# Reading a minibinder interface, side chain by side chain

The target is a formylmethanofuran dehydrogenase subunit E domain-containing protein from Alphaproteobacteria.

Target sequence: MTAAIETNPTLTVEGEEDLVAISFDAVAAYHGQAALAMLAVTFQALRVMLPALSPQRPPRRADLTVVSGHPGPGVRDAFEFVTRAVTRGVYTVDRSLPEARLCPGLDASYSWRVSMDGRTVGTALRPGVLPDRFFALVAGGAGKSEAERAEFSALRRRIAAEVLTVAPEKLFDRL

Starting binder: MSADDAARELERLVDDAERRQSASESELDRMYELAKIVSKGAERLPDDDPDAIRYRAVLAEASRFLIDWLQ

In silico complex, binder last:
């Protein structure tokens, strides 16, 4: 028996009329390539949160509201593509959330909450999923050298690829 | 665009963003592009060059907005 590693995971929401299957590749095509690490992390967080929030059937896309501890465009774009919460005015960034404050020097939380019909499910990224080198390169900010910027780009792609192969529940603590 | 021109524009964008305590997505994108130019300019100069010192100072201020960008 040969096991294949899935590198293009999917999730499903209920649209206006029918189910909408959303692949990571579709989200990445929407986002571009700038923030692939957090795009992939956020996609996997949604694969935990949406079934937990709506265990009997895929949740109605239009009913979802979002609170993100992380302000980045990869996080925002993943939530927007899947839920349209930014377009619908129900996407809030709360940098003060207490969980998963993993990046030294960054006032942000690697944690998320999604709500539907008065119910809320959250995830917090586990330590160790993002390597120490990732946080060191984040801390370099705008002053990264050309070599460091190239290293960071390659690292974001490698993290995205690795994260997408892991069972999503292993990446997060449930909140 | 010269490193000096990029540094002046980057400084203006950062100063404006600090006054508002916010930066739009387009402003962050522009800051990021300018920061690449300024960083290359600083790398080509001796560490004690007055321009290199100024470039690194502008980059440090821009980092307050860019550290959480593009992860």
């Amino acid at each position: 028996m040969t096991a294949a590693i899935e590198t293009n995971p999917t999730l499903t929401v209920e649209g206006e009329e029918d189910l909408v299957a959303i692949s990571f590749d579709a989200v990445a095509a929407y986002h571009g390539q700038a923030a692939l690490a957090m795009l992939a992390v956020t996609f996997q967080a949604l694969r935990v949160m949406l079934p937990a929030l709506s265990p009997q059937r895929p949740p109605r896309r239009a009913d979802l509201t979002v609170v993100s501890g992380h302000p980045g465009p990869g996080v925002r774009d993943a939530f927007e593509f899947v839920t349209r919460a930014v377009t619908r005015g129900v996407y809030t960034v709360d940098r003060s959330l207490p969980e998963a404050r993993l990046c030294p020097g960054l006032d942000a939380s690697y944690s998320w909450r999604v709500s539907m019909d008065g119910r809320t499910v959250g995830t917090a990224l586990r330590p160790g999923v993002l390597p120490d080198r990732f946080f060191a390169l984040v801390a370099g900010g705008a002053g990264k050298s050309e070599a460091e910027r190239a290293e960071f780009s390659a690292l974001r792609r490698r993290i995205a690829a690795e994260v997408l192969t892991v069972a999503p529940e292993k990446l997060f603590d449930r909140l | 665009m010269s490193a000096d021109d990029a540094a002046r524009e980057l400084e203006r964008l950062v100063d404006d963003a600090e006054r508002r305590q916010s930066a739009s997505e387009s402003e962050l994108d522009r800051m990021y592009e300018l920061a690449k130019i300024v960083s290359k300019g600083a790398e080509r100069l001796p560490d004690d060059d007055p321009d290199a010192i100024r470039y690194r100072a502008v980059l440090a201020e821009a980092s307050r907005f860019l550290i959480d960008w593009l992860q």

All structures here are computed, so every effect on binding is a prediction rather than a measurement.

## The binder's C-terminus and the loop after helix 1

Step 1 changes the starting binder by Leu66Tyr + Leu70Ile + Gln71Met, which is predicted to be strongly deleterious. Originally, Leu66 grazes target Ala142, and Leu70 rests on target Ala34 while its backbone hydrogen-bonds to Arg156. Binder Gln71 hydrogen-bonds to the target's His70, Tyr110 and Met38 backbone, and lies against Phe134 and Val138. Methionine lacks glutamine's amide, a possible cause, but the variant has no reliable bound structure to inspect. The starting design remains the template, the best design so far.

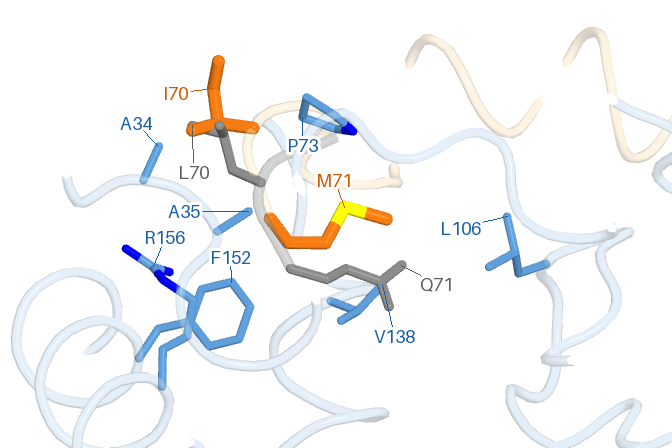
Gln71Met and Leu70Ile near target Ala34, Val138 and Arg156, with old side chains gray, new ones orange and target residues blue. Dashes in these pictures mark polar contacts in a single prediction; the description keeps to bonds found in a majority of the models.

Step 2, Ala17Gly + Ser22Asp + Arg56Gln, is predicted to improve binding greatly. None of these positions holds a steady target contact before or after. Elsewhere, binder Gln21 gains a backbone hydrogen bond to target Arg76, and binder Tyr32 settles against Ala142 and Lys144. Meanwhile, the binder loses Glu25's salt bridge to Arg76, Lys36's packing against Arg149 and Ser39's hydrogen bond to the Lys144 backbone. The effect seems indirect and cannot be assigned to any one change. This variant becomes the template.

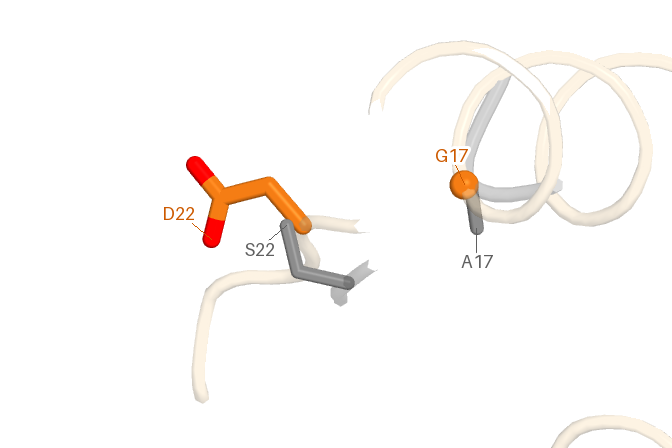
Ala17Gly and Ser22Asp, with the old binder overlaid on the new pose and no target residue near enough to draw.

In step 3, Gln21Tyr + Arg64Gln + Leu66Tyr is predicted to impair binding. Tyr21 keeps the backbone bond to target Arg76 and adds packing, Gln64 removes a positive charge near target Arg95, and Tyr66 still meets Ala142. However, the binder shifts. Its Leu70 gains contact with target Val138 and Gly141, but its Tyr32 leaves Lys144 and Arg149, and its Ser63 loses a hydrogen bond to the Ala142 backbone. These losses may outweigh the gains, and the template stays.

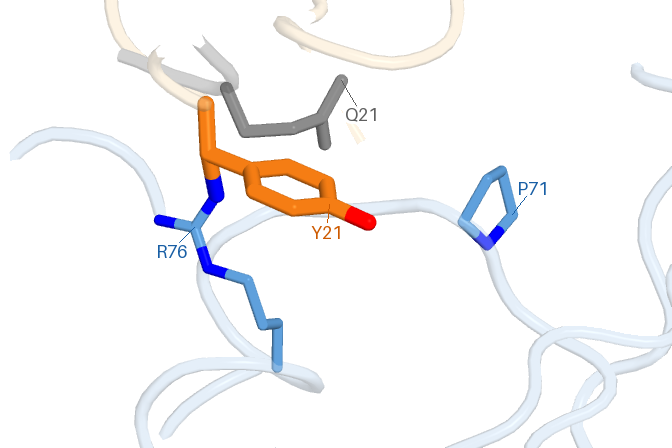
Gln21Tyr beside target Pro71 and Arg76.

Step 4 tries Gln21Tyr + Trp69Phe + Gln71Leu and is predicted to be deleterious. Tyr21 adds a hydrogen bond to the backbone of target Pro71, while Phe69 keeps tryptophan's contact with target Pro73 and reaches Ala34. Leu71 finds nonpolar contacts but loses glutamine's hydrogen bonds to target Met38, His70 and Tyr110. That loss is a plausible cause, though it is not isolated here. The changes are dropped.

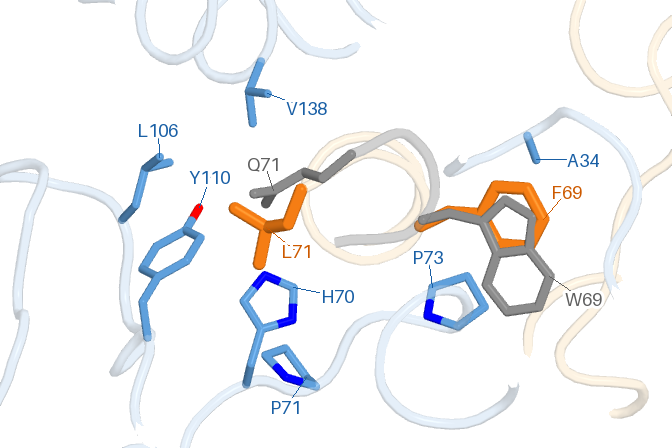
Gln71Leu and Trp69Phe near target His70, Pro73 and Tyr110.

## The surface around target Ala142

For step 5, Tyr32Trp, the prediction is a large loss of binding. Tyrosine on binder helix 2 lies against target Ala142, Lys144 and Arg149; tryptophan keeps these partners and adds Gly141. The contacts do not explain the result, and Tyr32 is retained.

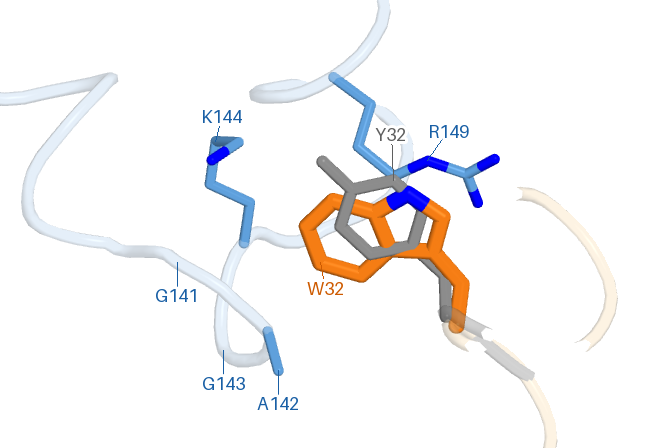
Tyr32Trp beside target Ala142, Lys144 and Arg149.

Ala62Leu, in step 6, is predicted to impair binding severely. Alanine on binder helix 3 only brushes target Ala142. Leucine packs against it, but binder Tyr32 loses its contacts with Ala142 and Lys144. The larger side chain probably competes with the tyrosine for space, so a local gain costs a neighbor its place. Ala62 stays.

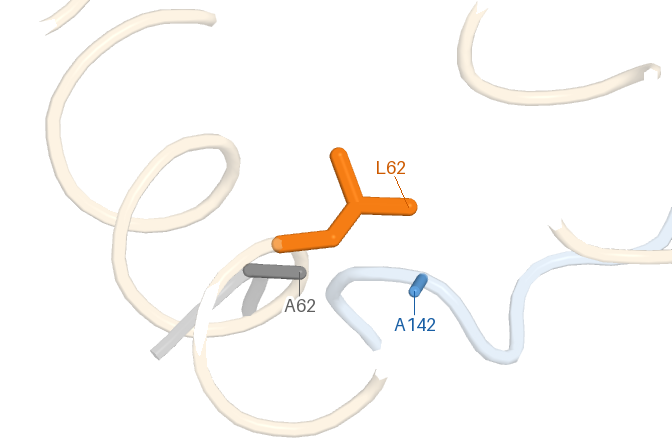
Ala62Leu next to target Ala142.

Step 7 combines Tyr32Phe + Ala62Ile + Gln71Tyr, and the predicted effect is strongly deleterious. No dependable complex emerges. Extra bulk at binder position 62 could again crowd the Ala142 surface, and a ring at 71 may not fit where glutamine bonds to target His70 and Tyr110. These remain guesses, and the template is unchanged.

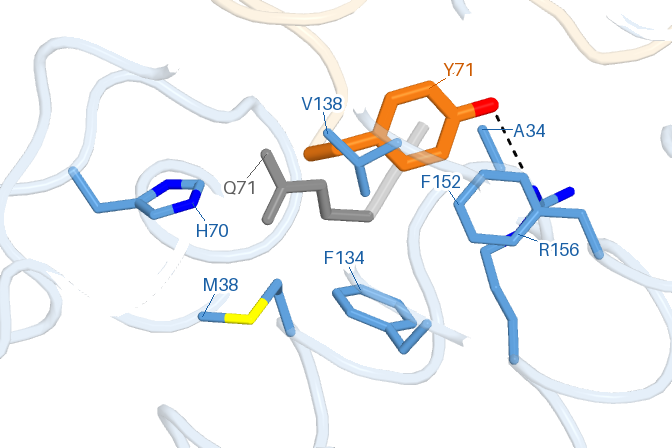
Gln71Tyr near target Met38, His70 and Phe134.

## Helix 3 and its neighbors

In step 8, Gln21Leu + Ala35Ile + Asp68Asn is predicted to impair binding greatly. In the template, Gln21 bonds through its backbone to target Arg76, Ala35 grazes target Ala142, and Asp68 forms a salt bridge with target Arg95. Asparagine removes the charge that bridge needs, while isoleucine adds bulk near Ala142. Either could matter, but the variant's placement is too uncertain to tell, and it is set aside.

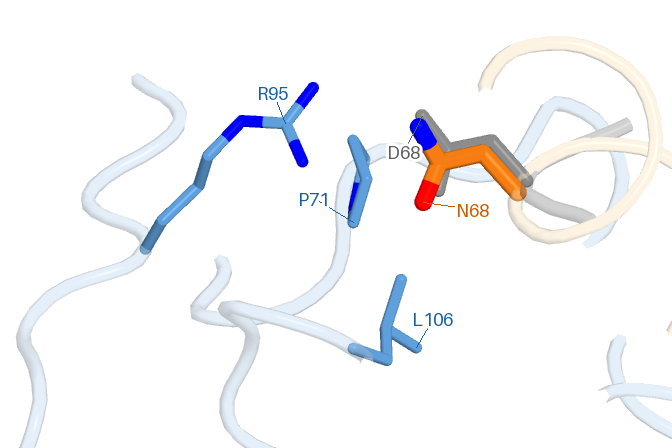
Asp68Asn near target Pro71, Arg95 and Leu106.

Step 9, Leu66Ile, is predicted to be roughly neutral. Isoleucine keeps leucine's contact with target Ala142 and adds Gly141, while binder Ile67 and Leu70 pick up target Ala139 and Phe152, respectively. In exchange, binder Gln71 loses its backbone bond to Met38 and its packing against Phe134. Gains and losses appear to cancel, and the template keeps Leu66.

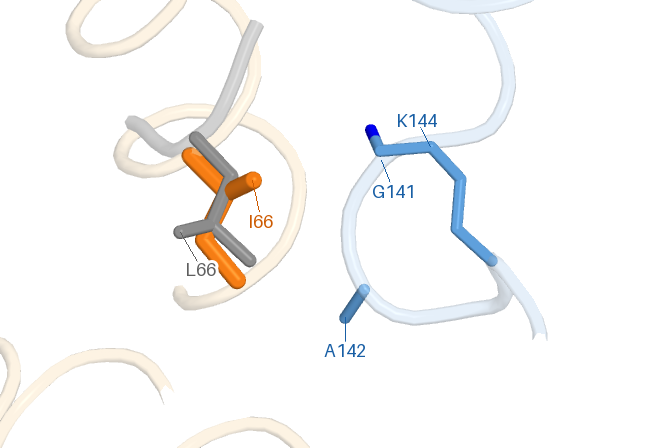
Leu66Ile beside target Gly141, Ala142 and Lys144.

Step 10 makes the change Asp68His, predicted to be strongly deleterious. Histidine still lies against target Pro71 and adds Leu106, but the salt bridge to Arg95 becomes a hydrogen bond. Binder Gln71 also stops packing against target His70. A mostly neutral ring is probably a poor substitute for a carboxylate opposite arginine, and Asp68 stays.

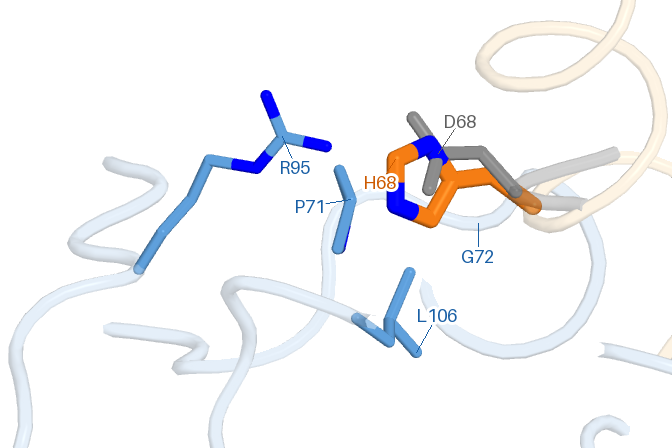
Asp68His near target Pro71, Arg95 and Leu106.

Binding is predicted to suffer greatly in step 11, from Ser63Thr + Leu66Lys + Gln71Phe. The variant has no trustworthy pose. Threonine adds a methyl group where serine lies against target Gly141, lysine puts a charge at the nonpolar Ala142 contact, and phenylalanine lacks glutamine's hydrogen-bonding amide. Any of these might contribute, and none is kept.

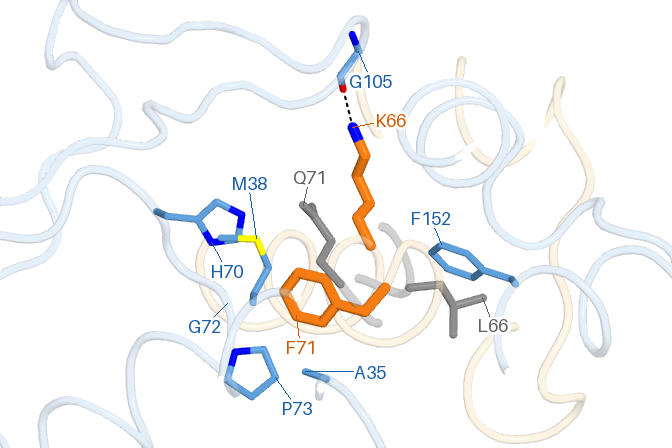
Gln71Phe and Leu66Lys with target residues including Met38, His70 and Phe152.

Step 12 is Ser63Ala, which is predicted to impair binding sharply. Serine packs against target Gly141 and hydrogen-bonds to the backbone of Ala142, whereas alanine only skims both. Since the change removes just a hydroxyl, that group probably anchors helix 3 to the target loop. Ser63 remains.

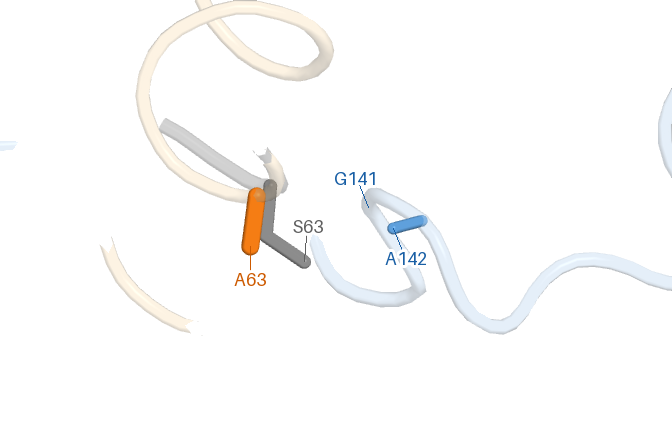
Ser63Ala beside target Gly141 and Ala142.

Step 13, Ile67Met, is predicted to be beneficial. Both side chains pack against target Leu106 and Val138, but methionine trades contact with Gly141 for Ala139. Its longer, flexible, unbranched chain may follow this nonpolar surface more closely. The variant becomes the template.

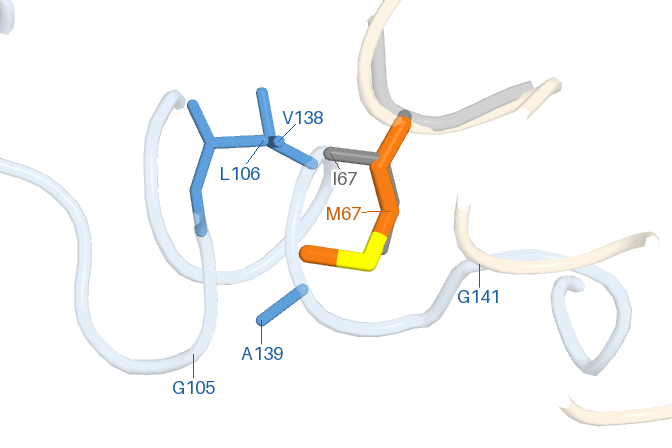
Ile67Met among target Leu106, Val138, Ala139 and Gly141.

## Helix 2 and the C-terminal end

Step 14 introduces Tyr32Phe + Ser63Asn + Leu70Met and is predicted to impair binding. Phe32 keeps tyrosine's packing partners. Asn63 preserves the bond to the target's Ala142 backbone but loses Gly141, and Met70 gains a backbone bond to target Arg156 but loses Ala34. The lost packing may be responsible, although the changes cannot be separated. The template stands.

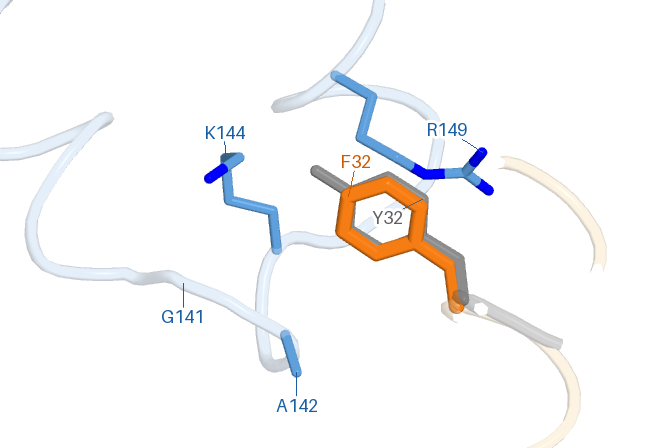
Tyr32Phe beside target Ala142, Lys144 and Arg149.

Ser26Ala + Met67Ile + Trp69Ser, in step 15, is predicted to be strongly deleterious. Binder position 26 has no steady target contact either way. Ile67 reverses step 13, here losing target Leu106 and Ala139 while regaining Gly141. Ser69 only brushes target Pro73, which tryptophan's broad ring packed against. Both losses of nonpolar contact probably contribute, and the variant is discarded.

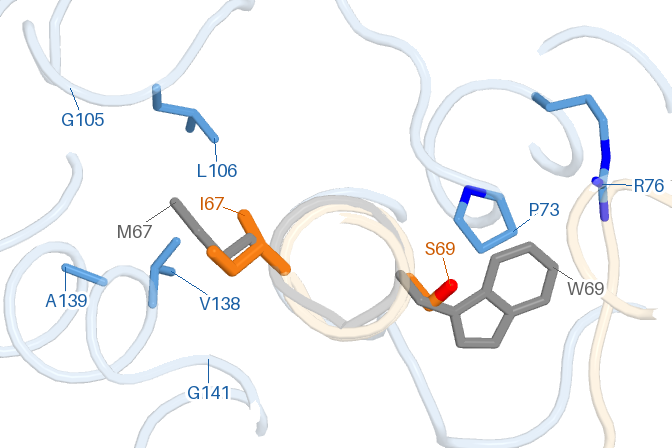
Met67Ile and Trp69Ser near target Pro73, Leu106, Val138 and Ala139.

Step 16 tests Gln71Tyr alone, and it is predicted to impair binding greatly. Tyrosine packs against target Val138 and Phe152 and makes a backbone bond to His70. It loses glutamine's bonds to Tyr110 and the Ala37 and Met38 backbone, and binder Leu70 comes away from target Ala34 and Arg156. The ring seems to unseat the binder's tail, so Gln71 stays.

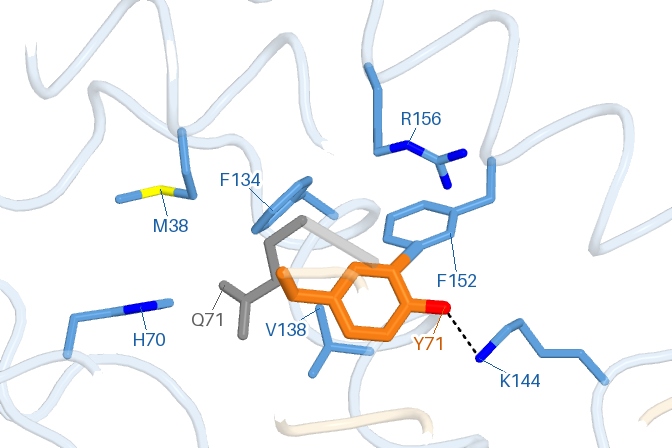
Gln71Tyr near target Met38, His70, Val138 and Phe152.

## What the target wants

The best design is the step 13 template, carrying Ala17Gly + Ser22Asp + Arg56Gln + Ile67Met. Its interface is modeled with confidence, and it is predicted to bind much better than the starting design.

Final binder: MSADDAARELERLVDDGERRQDASESELDRMYELAKIVSKGAERLPDDDPDAIRYQAVLAEASRFLMDWLQ

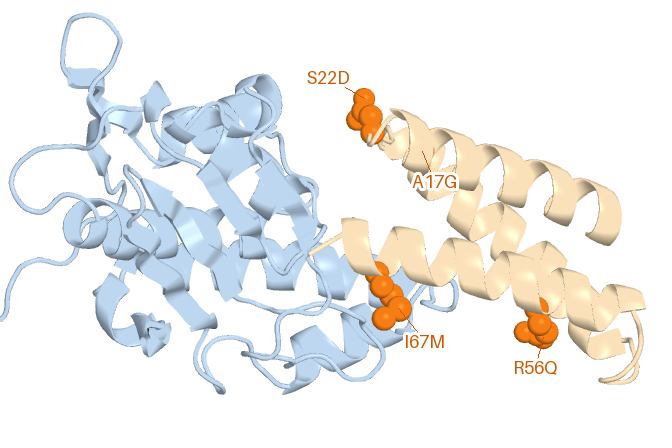
The whole final complex, with the target pale blue, the binder pale orange and side chains that differ from the start as orange spheres.

The predictions favor an interface carried by the binder's helix 3 and tail, supported by Tyr32 and the Gln21 backbone. Its polar anchors are a small hydroxyl at 63 for the target's Ala142 backbone, a negative charge at 68 for target Arg95, and glutamine at 71 for target His70 and Tyr110.

Around these, the models favor flexible methionine at 67 against target Leu106, Val138 and Ala139, and either leucine or isoleucine at 66 against Ala142. Trp69 covers target Pro73 and Leu70 meets target Ala34 and Arg156, though neither is tested alone. The step 2 changes are best kept together.

The predictions argue against bulk at binder position 62, tryptophan at 32, tyrosine at 71, and giving up the hydroxyl at 63 or the charge at 68. On this target, extra packing does not appear to repay the loss of a well-placed polar bond.